# Design review: an antibody Fv against an Actinomycetes polyketide cyclase

The target is an Actinomycetes protein of the polyketide cyclase / dehydrase and lipid transport family.

Target sequence: MSGSPPFVDEHRITVGAPRERVWAAARDYCERSLVKDRDSPLFRLLGTEPRTGFTIAAQAPGKWLELEGRHRFAQYRLHFELDDLGGGSTGLAALTYADFPGLSGRVYRLLVVGSGGHRVAVRGMLRSISRSSRVD

Starting Fv, numbered sequentially along its heavy (H:) and light (L:) chains: VH: EVQLVQSGAEVKKPGSSVKVSCKASGGNFYGFIISWVRQAPGQGLEWMGGIVTDLGRTNYAQKFQGRVTITADESTSTAYMELSSLRSEDTAVYYCARTGFAPRMIEIWGQGTLVTVSS VL: NFMLTQPHSVSESPGKTVTISCTRSSGSIGSNFVYWYQQRPGSAPTTVIYRNSNRSSGVPDRFSGSIDSSSNSASLTISGLKTEDEADYYCQSYDSSTYSIVFGGGTKLTVL

Modelled complex:
Amino acid sequence: MSGSPPFVDEHRITVGAPRERVWAAARDYCERSLVKDRDSPLFRLLGTEPRTGFTIAAQAPGKWLELEGRHRFAQYRLHFELDDLGGGSTGLAALTYADFPGLSGRVYRLLVVGSGGHRVAVRGMLRSISRSSRVD
Amino acid sequence: EVQLVQSGAEVKKPGSSVKVSCKASGGNFYGFIISWVRQAPGQGLEWMGGIVTDLGRTNYAQKFQGRVTITADESTSTAYMELSSLRSEDTAVYYCARTGFAPRMIEIWGQGTLVTVSS
Amino acid sequence: NFMLTQPHSVSESPGKTVTISCTRSSGSIGSNFVYWYQQRPGSAPTTVIYRNSNRSSGVPDRFSGSIDSSSNSASLTISGLKTEDEADYYCQSYDSSTYSIVFGGGTKLTVL
């Protein structure tokens, strides 16, 4: 297993806020909602590492933010990309990369990605970041 | 798989206008940027402008400011480029293109539309 | 507003290495990402390099991109040249202050 996990999908929204505010909102969302939650019974069942589900792997402040993690059925990376559209608006994209090893991984992929659950979760993340960036 | 399909070739007289369409199929173009790039025979690529499809915000190259109008219709997933006051120098292939995931990366190109301006 | 300057043409023999430069006229080359496109005659361009140095899917590893801040330029390097590499190559960046795309003038690569 060498290199980055395979690309899964991309989801995108336009946010009516400047890039710097969207960046702050995205970083705060990731820290509060994706990195800090370590006591989930689901995460324990899946065997997530880190136990919080994600860690911040890399970033370019104001431009992109990348998280990673793994568990029993997947090795994954979540990449947020920001694009200044002008007029106080920002393009916000979430790109998902994941490897689903073995038969159990392929079944897990079907249940999470094939069912549409992943799409709903990622779009929910994007909407939450959008809402937070416009309020503050 | 997203594809951009453009309207067919056109022959125009000097002084007239042309409007080229660009329909996205196989995917959503909502929230993306559609750019228009032209290429005169034997010449390089020349960016004309672009539109953020869900906002309607446009940016135009200075050379075309005042002559080009770019619009988008979300209900039909179609973008349009209209170039007015045509001259023989406007003879070119006109491409529409959709951005990829990286900022202002052009990832998906239409097939091109030849516009010939001659008397 | 800045320009990207490329050599008009380059040529080299099969198996050799060429480098196509892309020099930014004002502001830092590092301010915004550089992209590279290949265009074969009669076809639309295709992306070969994105974000300065990343190869697009399906692009051979003999294609590489780089940035040099001291010369304020980007470079596309093609090693192990093949006749199928004969094409026009364009660099592209963007101007954040005007939200516009900037293409280089293009380079015709001939493989002799």
């Amino acid at each position: 297993m060498s290199g980055s996990p395979p690309f899964v999908d991309e989801h995108r929204i336009t946010v009516g806020a400047p890039r710097e505010r969207v960046w702050a909102a995205a970083r705060d969302y990731c820290e509060r909602s994706l990195v800090k939650d370590r006591d989930s019974p689901l995460f324990r069942l899946l065997g997530t590492e880190p136990r919080t589900g994600f860690t911040i792997a890399a970033q370019a402040p104001g431009k992109w933010l990348e998280l990673e993690g793994r568990h029993r059925f997947a090795q994954y990376r979540l990449h947020f990309e920001l694009d200044d559209l002008g007029g106080g608006s920002t393009g916000l994209a979430a790109l998902t990369y994941a490897d689903f090893p073995g038969l159990s991984g392929r079944v897990y992929r079907l249940l999470v990605v094939g069912s549409g659950g992943h799409r709903v979760a990622v779009r929910g993340m994007l909407r939450s970041i959008s809402r937070s960036s416009r309020v503050d | 798989e997203v594809q951009l399909v453009q309207s067919g070739a056109e022959v125009k007289k000097p002084g007239s206008s042309v409007k080229v369409s660009c329909k996205a199929s196989g995917g959503n173009f909502y929230g993306f940027i559609i750019s228009w790039v032209r290429q005169a025979p034997g010449q390089g690529l020349e960016w004309m402008g672009g539109i953020v499809t869900d906002l309607g915000r446009t940016n135009y190259a200075q050379k075309f400011q005042g002559r080009v109008t770019i619009t988008a219709d979300e209900s039909t997933s179609t973008a349009y480029m209209e170039l007015s006051s045509l001259r023989s120098e406007d003879t070119a292939v006109y491409y529409c293109a959709r951005t990829g995931f990286a900022p202002r990366m052009i990832e998906i190109w239409g097939q091109g539309t030849l516009v010939t301006v001659s008397s | 507003n800045f320009m990207l300057t490329q050599p008009h043409s380059v040529s080299e023999s099969p198996g050799k290495t060429v480098t196509i430069s892309c020099t930014r006229s004002s502001g830092s080359i590092g301010s915004n990402f550089v992209y590279w496109y290949q265009q074969r005659p009669g076809s639309a361009p295709t992306t070969v390099i994105y974000r300065n140095s990343n190869r697009s899917s399906g692009v051979p590893d003999r294609f590489s991109g780089s940035i040099d801040s001291s010369s304020n330029s980007a470079s596309l390097t093609i090693s192990g040249l093949k006749t199928e590499d004969e094409a026009d190559y364009y660099c592209q960046s963007y101007d954040s202050s005007t939200y516009s795309i900037v293409f280089g003038g293009g380079t015709k690569l001939t493989v002799l």

All structures and binding effects here are computed predictions, not measurements.

## H:V52->L and H:R57->H

After H:V52->L and H:R57->H, the binder is predicted to show a large loss in affinity relative to the starting design, which remains the running best. Originally, H:V52 rests against target L85, and H:R57 lies over target G86 and G87. The mutant cannot be placed reliably, so crowding by leucine and the shorter reach of histidine are only possible causes.

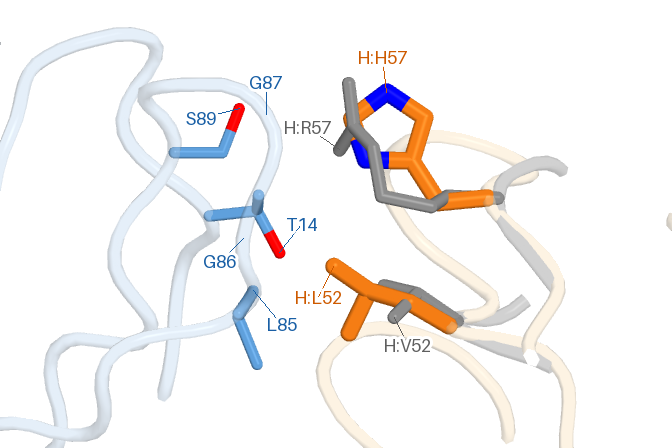
H:V52->L and H:R57->H overlaid on the earlier pose near target L85, G86 and G87, with old side chains gray, new ones orange and target residues blue. Throughout, dashed lines are the polar contacts of just the one model drawn; the description keeps to bonds found in a majority of the models.

## H:I33->Y and H:D54->L

The mutant with H:I33->Y and H:D54->L is predicted to perform far worse than the running best. H:I33 originally touches target L85, and H:D54 hydrogen-bonds to target T14. No dependable pose emerges, but a leucine side chain cannot make that bond, and tyrosine may be too large for its place.

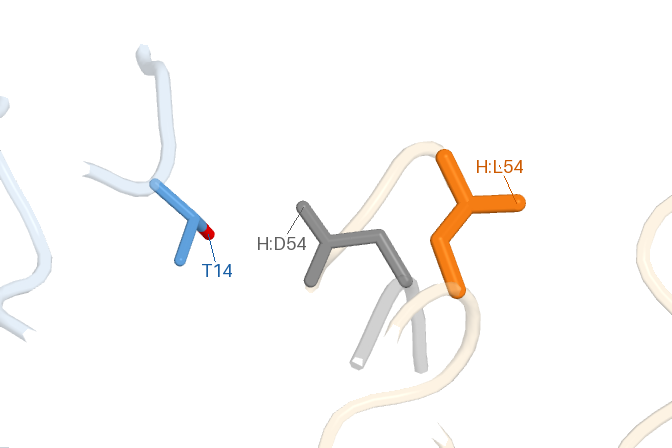
H:D54->L overlaid on the earlier pose beside target T14.

## H:E107->N and L:R51->K

Modelled with the target, the mutant with H:E107->N and L:R51->K is seemingly a much stronger binder, and becomes the running best. Lysine keeps arginine's salt bridge to target E81, and neither residue at H:107 has a steady target contact.

The differences lie elsewhere. H:N28, H:D54 and H:R57 gain hydrogen bonds to the backbone of target E10, T14 and L85, respectively. H:I33 loses its packing against target L85, as does L:Y99 against target D84 and L85. The new bonds may outweigh those losses, but neither swap can be credited alone.

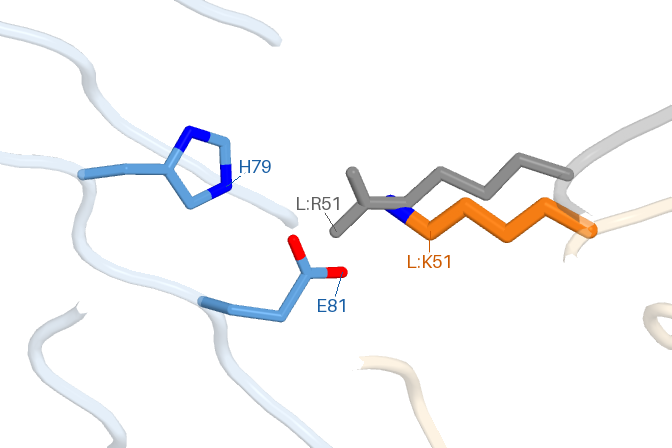
L:R51->K with target H79 and E81.

## H:G31->Q and H:D54->T

With H:G31->Q and H:D54->T, predicted affinity falls far below the running best. Glutamine, like glycine, only grazes the region around target R12. Threonine still hydrogen-bonds to target T14 but lacks aspartate's bond to its backbone.

The pose shifts. H:R57 and L:Y99 gain packing against target G86, while H:N28 and H:F32 lose contacts with target E10, and H:F101 leaves target F7. The lost backbone bonds may be part of the cost.

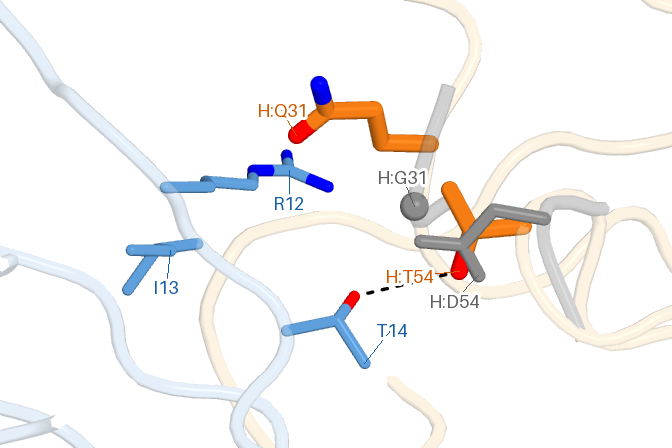
H:G31->Q and H:D54->T near target R12, I13 and T14, with the old binder overlaid on the new pose.

## H:F32->Y and H:R104->W

The H:F32->Y and H:R104->W mutant performs far worse than the running best in prediction. Beforehand, H:F32 lies against target E10 and R12, while H:R104 forms a salt bridge with target D83 and a hydrogen bond to the backbone of target D84. The new pose is uncertain. Removing the positive charge opposite an aspartate is a plausible cause, though tyrosine may contribute.

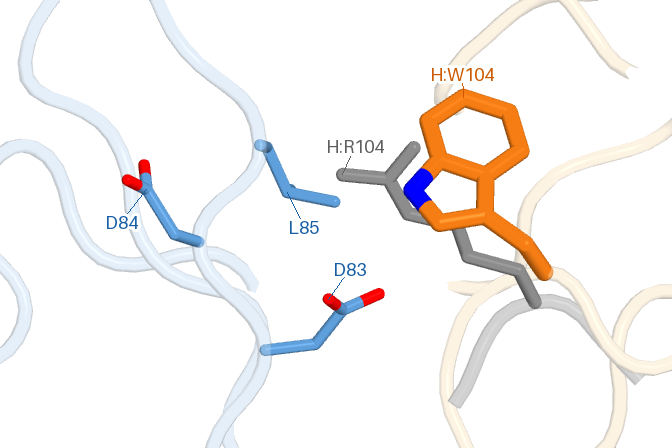
H:R104->W overlaid on the earlier pose near target D83, D84 and L85.

## H:F32->N and H:R104->Y

Modelled in complex, the H:F32->N and H:R104->Y mutant appears to bind much more weakly than the running best. It has no trustworthy pose. Asparagine offers less surface than phenylalanine to target E10 and R12, and tyrosine cannot replace the salt bridge to target D83. Either loss could matter.

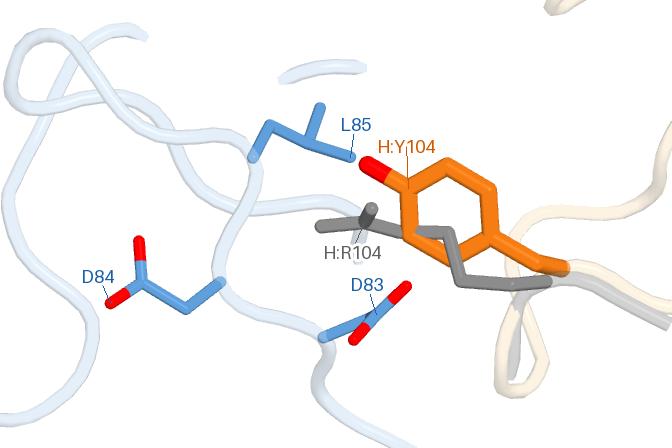
H:R104->Y with target D83, D84 and L85.

## H:V52->F and H:D54->T

After H:V52->F and H:D54->T, the binder is expected to lose much affinity relative to the running best. There, H:V52 fits against target T14 and L85, and H:D54 hydrogen-bonds to that same threonine. The new contacts are unresolved, but a ring may overfill valine's space, and the replacement for aspartate may bond less well.

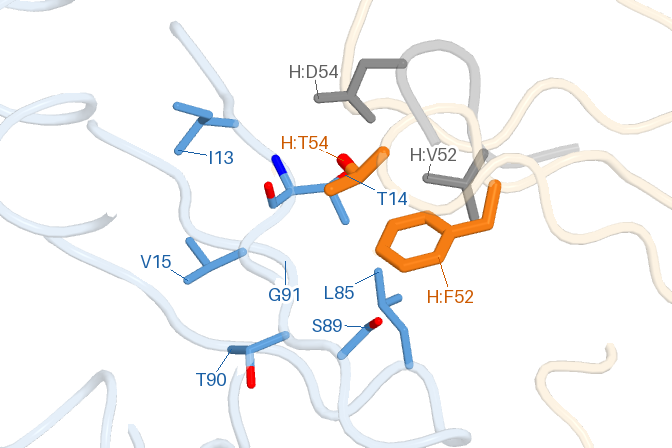
H:V52->F and H:D54->T overlaid on the earlier pose near target T14 and L85.

## H:F32->P and H:P103->L

Against the target, the H:F32->P and H:P103->L mutant is predicted to fare far worse than the running best. The swaps replace the ring lying against target E10 and R12 and the proline resting on target E81 and D83. No reliable placement results. Because proline restricts the backbone, adding it to one loop and removing it from another may reshape both.

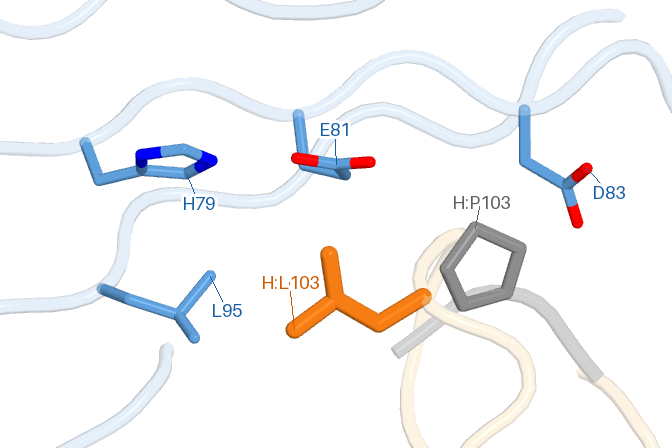
H:P103->L with target H79, E81, D83 and L95.

## H:G31->L and H:L55->G

The modelled H:G31->L and H:L55->G mutant looks like a much weaker binder than the running best. Before the swaps, H:G31 brushes target R12 and T14, and H:L55 covers target T14. The mutant's pose is unclear, but glycine has no side chain to supply that cover, and leucine at H:31 may crowd the target strand.

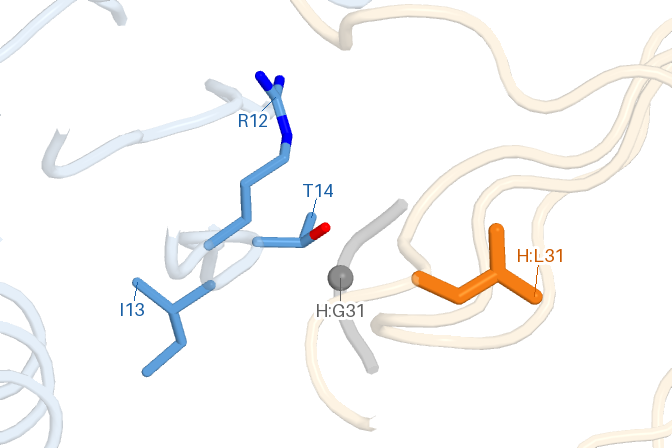
H:G31->L overlaid on the earlier pose near target R12, I13 and T14.

## H:G100->I and H:R104->T

After H:G100->I and H:R104->T, computed affinity drops steeply from the running best, and no convincing pose remains. H:G100 only skims target E10, so isoleucine would put a hydrophobic group near a carboxylate. Threonine has neither the reach nor the charge that H:R104 brings to target D83 and D84. Both swaps could hurt.

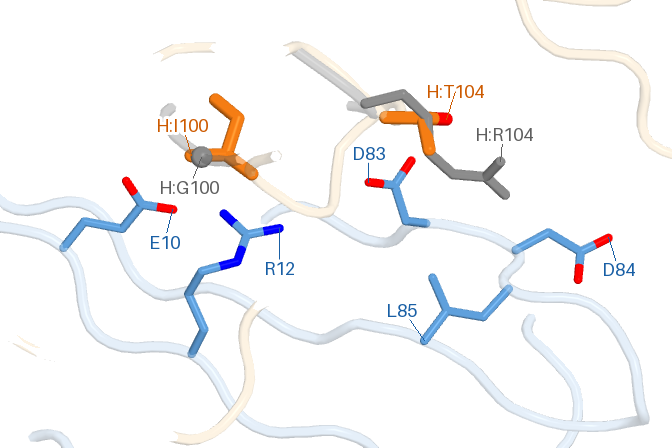
H:G100->I and H:R104->T with target E10, R12, D83 and D84.

## H:G31->S and H:G100->K

Modelled with the target, the H:G31->S and H:G100->K mutant is seemingly a stronger binder, and becomes the running best. Serine touches target R12, I13 and T14 only lightly. Where glycine hardly meets target E10, lysine forms a salt bridge, and it also lies against target R12 despite their like charges.

The pose shifts. H:F101 gains packing and a backbone hydrogen bond with target R12, and H:R57 settles against target G86. H:N28 loses its bond to target E10, and H:F32 its packing against target E10 and R12. The new charge pair is an attractive explanation, but its effect cannot be separated from serine's.

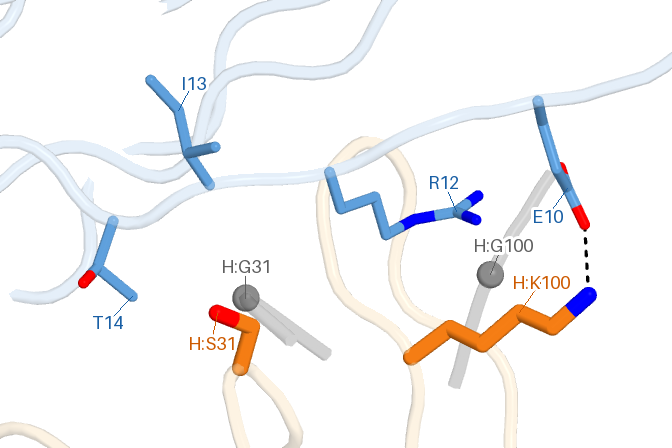
H:G31->S and H:G100->K with target E10, R12, I13 and T14.

## H:S31->D and H:L55->Y

With H:S31->D and H:L55->Y, the binder shows a large predicted loss in affinity relative to the running best, and cannot be positioned with confidence. Serine's light contact with target R12 might seem to invite an acid, but any attraction fails to rescue this pair. Tyrosine may be too bulky where leucine meets target T14, or aspartate may fit poorly.

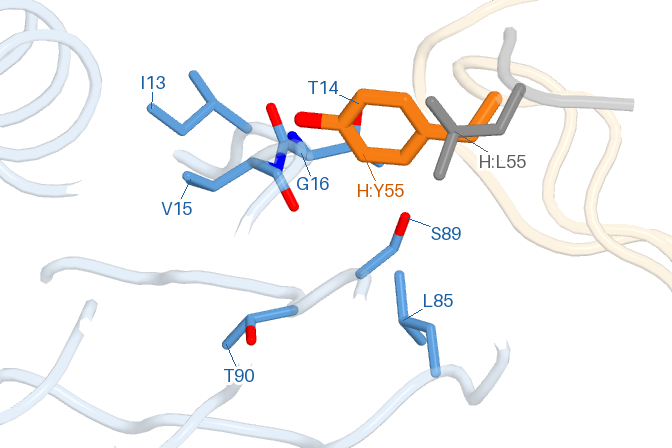
H:L55->Y overlaid on the earlier pose near target T14, V15 and L85.

## H:R57->I, H:K100->S and H:F101->Y

The mutant with H:R57->I, H:K100->S and H:F101->Y is predicted to perform far worse than the running best. Its pose is unresolved. Isoleucine's side chain cannot hydrogen-bond to the backbone of target G86, a partner of H:R57, and serine gives up the salt bridge to target E10. H:F101 nestles among target R12, I13, T14, D83, L85 and G91, where even an added hydroxyl may not fit.

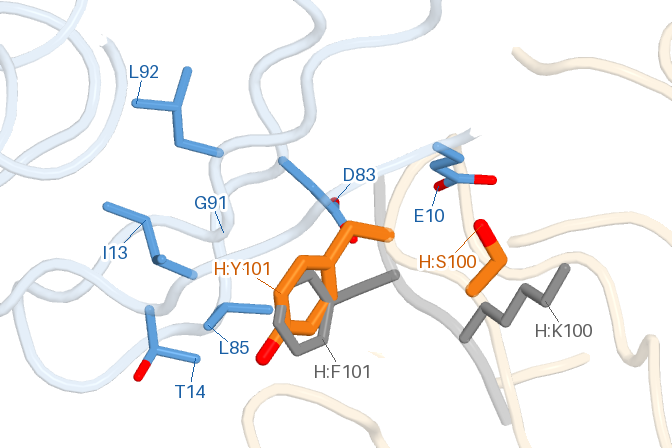
H:K100->S and H:F101->Y with target E10, T14, D83, L85 and G91.

## H:F101->V, H:P103->L and H:R104->N

As modelled, the mutant with H:F101->V, H:P103->L and H:R104->N seems a much weaker binder than the running best. It replaces the broadly packed phenyl ring, the proline against target E81 and the arginine paired with target D83. No credible pose results, probably because so much of CDR-H3's contact surface changes at once.

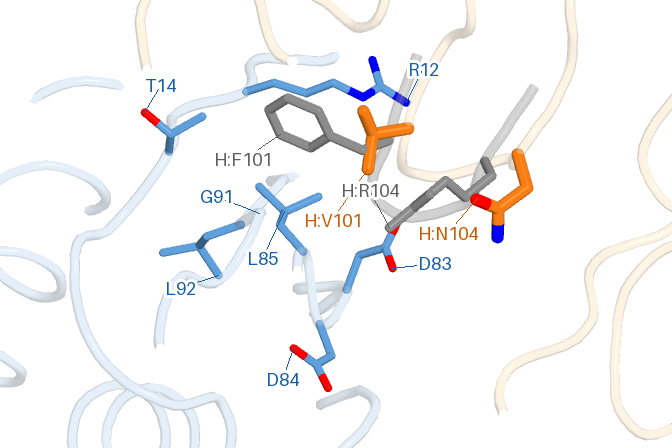
H:F101->V and H:R104->N overlaid on the earlier pose near target R12, D83, D84 and L85.

## H:Y30->S, H:N107->E and L:K51->R

After H:Y30->S, H:N107->E and L:K51->R, the binder is predicted to gain affinity over the running best, and replaces it. Neither H:30 nor H:107 has a steady target contact before or after. L:K51 by now only grazes target L95, and arginine similarly brushes target L95 and Y97.

These contacts do not explain the gain. The swaps at H:107 and L:51 undo an earlier favorable pair, so that pair's value may depend on the pose, or H:S30 may compensate for its removal.

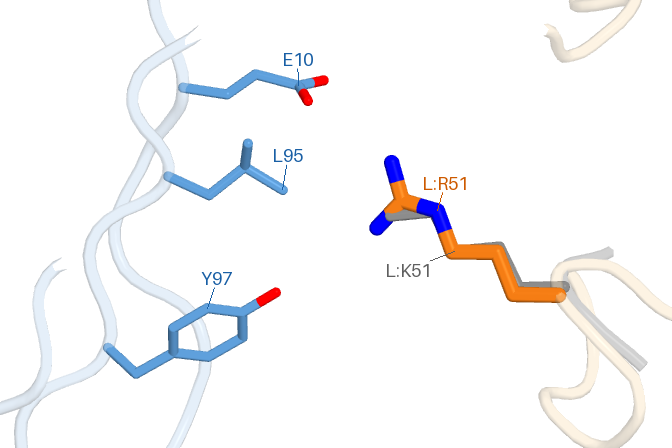
L:K51->R with target E10, L95 and Y97.

## The final design: H:Y30->S, H:G31->S and H:G100->K

The last mutant is the best overall: VH: EVQLVQSGAEVKKPGSSVKVSCKASGGNFSSFIISWVRQAPGQGLEWMGGIVTDLGRTNYAQKFQGRVTITADESTSTAYMELSSLRSEDTAVYYCARTKFAPRMIEIWGQGTLVTVSS VL: NFMLTQPHSVSESPGKTVTISCTRSSGSIGSNFVYWYQQRPGSAPTTVIYRNSNRSSGVPDRFSGSIDSSSNSASLTISGLKTEDEADYYCQSYDSSTYSIVFGGGTKLTVL

It differs from the start by these three swaps, has a confidently modelled interface, and is predicted to bind far better.

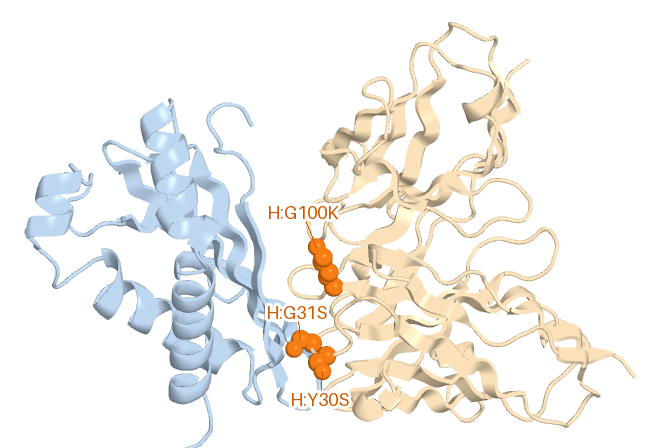
The whole final complex, with the target pale blue, the binder pale orange and side chains that differ from the start as orange spheres.

## What this target wants

The predictions favor an interface centered on CDR-H3, with long, positive side chains facing the target's acids: H:K100 at target E10 and H:R104 at target D83. Between them, they favor a phenyl ring at H:101 spanning the target strands, and compact H:A102 and H:P103 against target E81.

Around this core, the favored design has modest aliphatic side chains, H:V52 on target L85 and H:L55 on target T14, with H:D54 as that threonine's hydrogen-bond partner. Long H:R57 and aromatic L:Y99 cover target D84 through G87, and H:31 stays small.

The predictions argue against removing the charge at H:104, replacing H:D54, H:R57, H:F101 or H:P103, and adding much bulk at H:31, H:52 or H:55. Each warning comes from mutants with several swaps, so the blame on any single position remains an inference.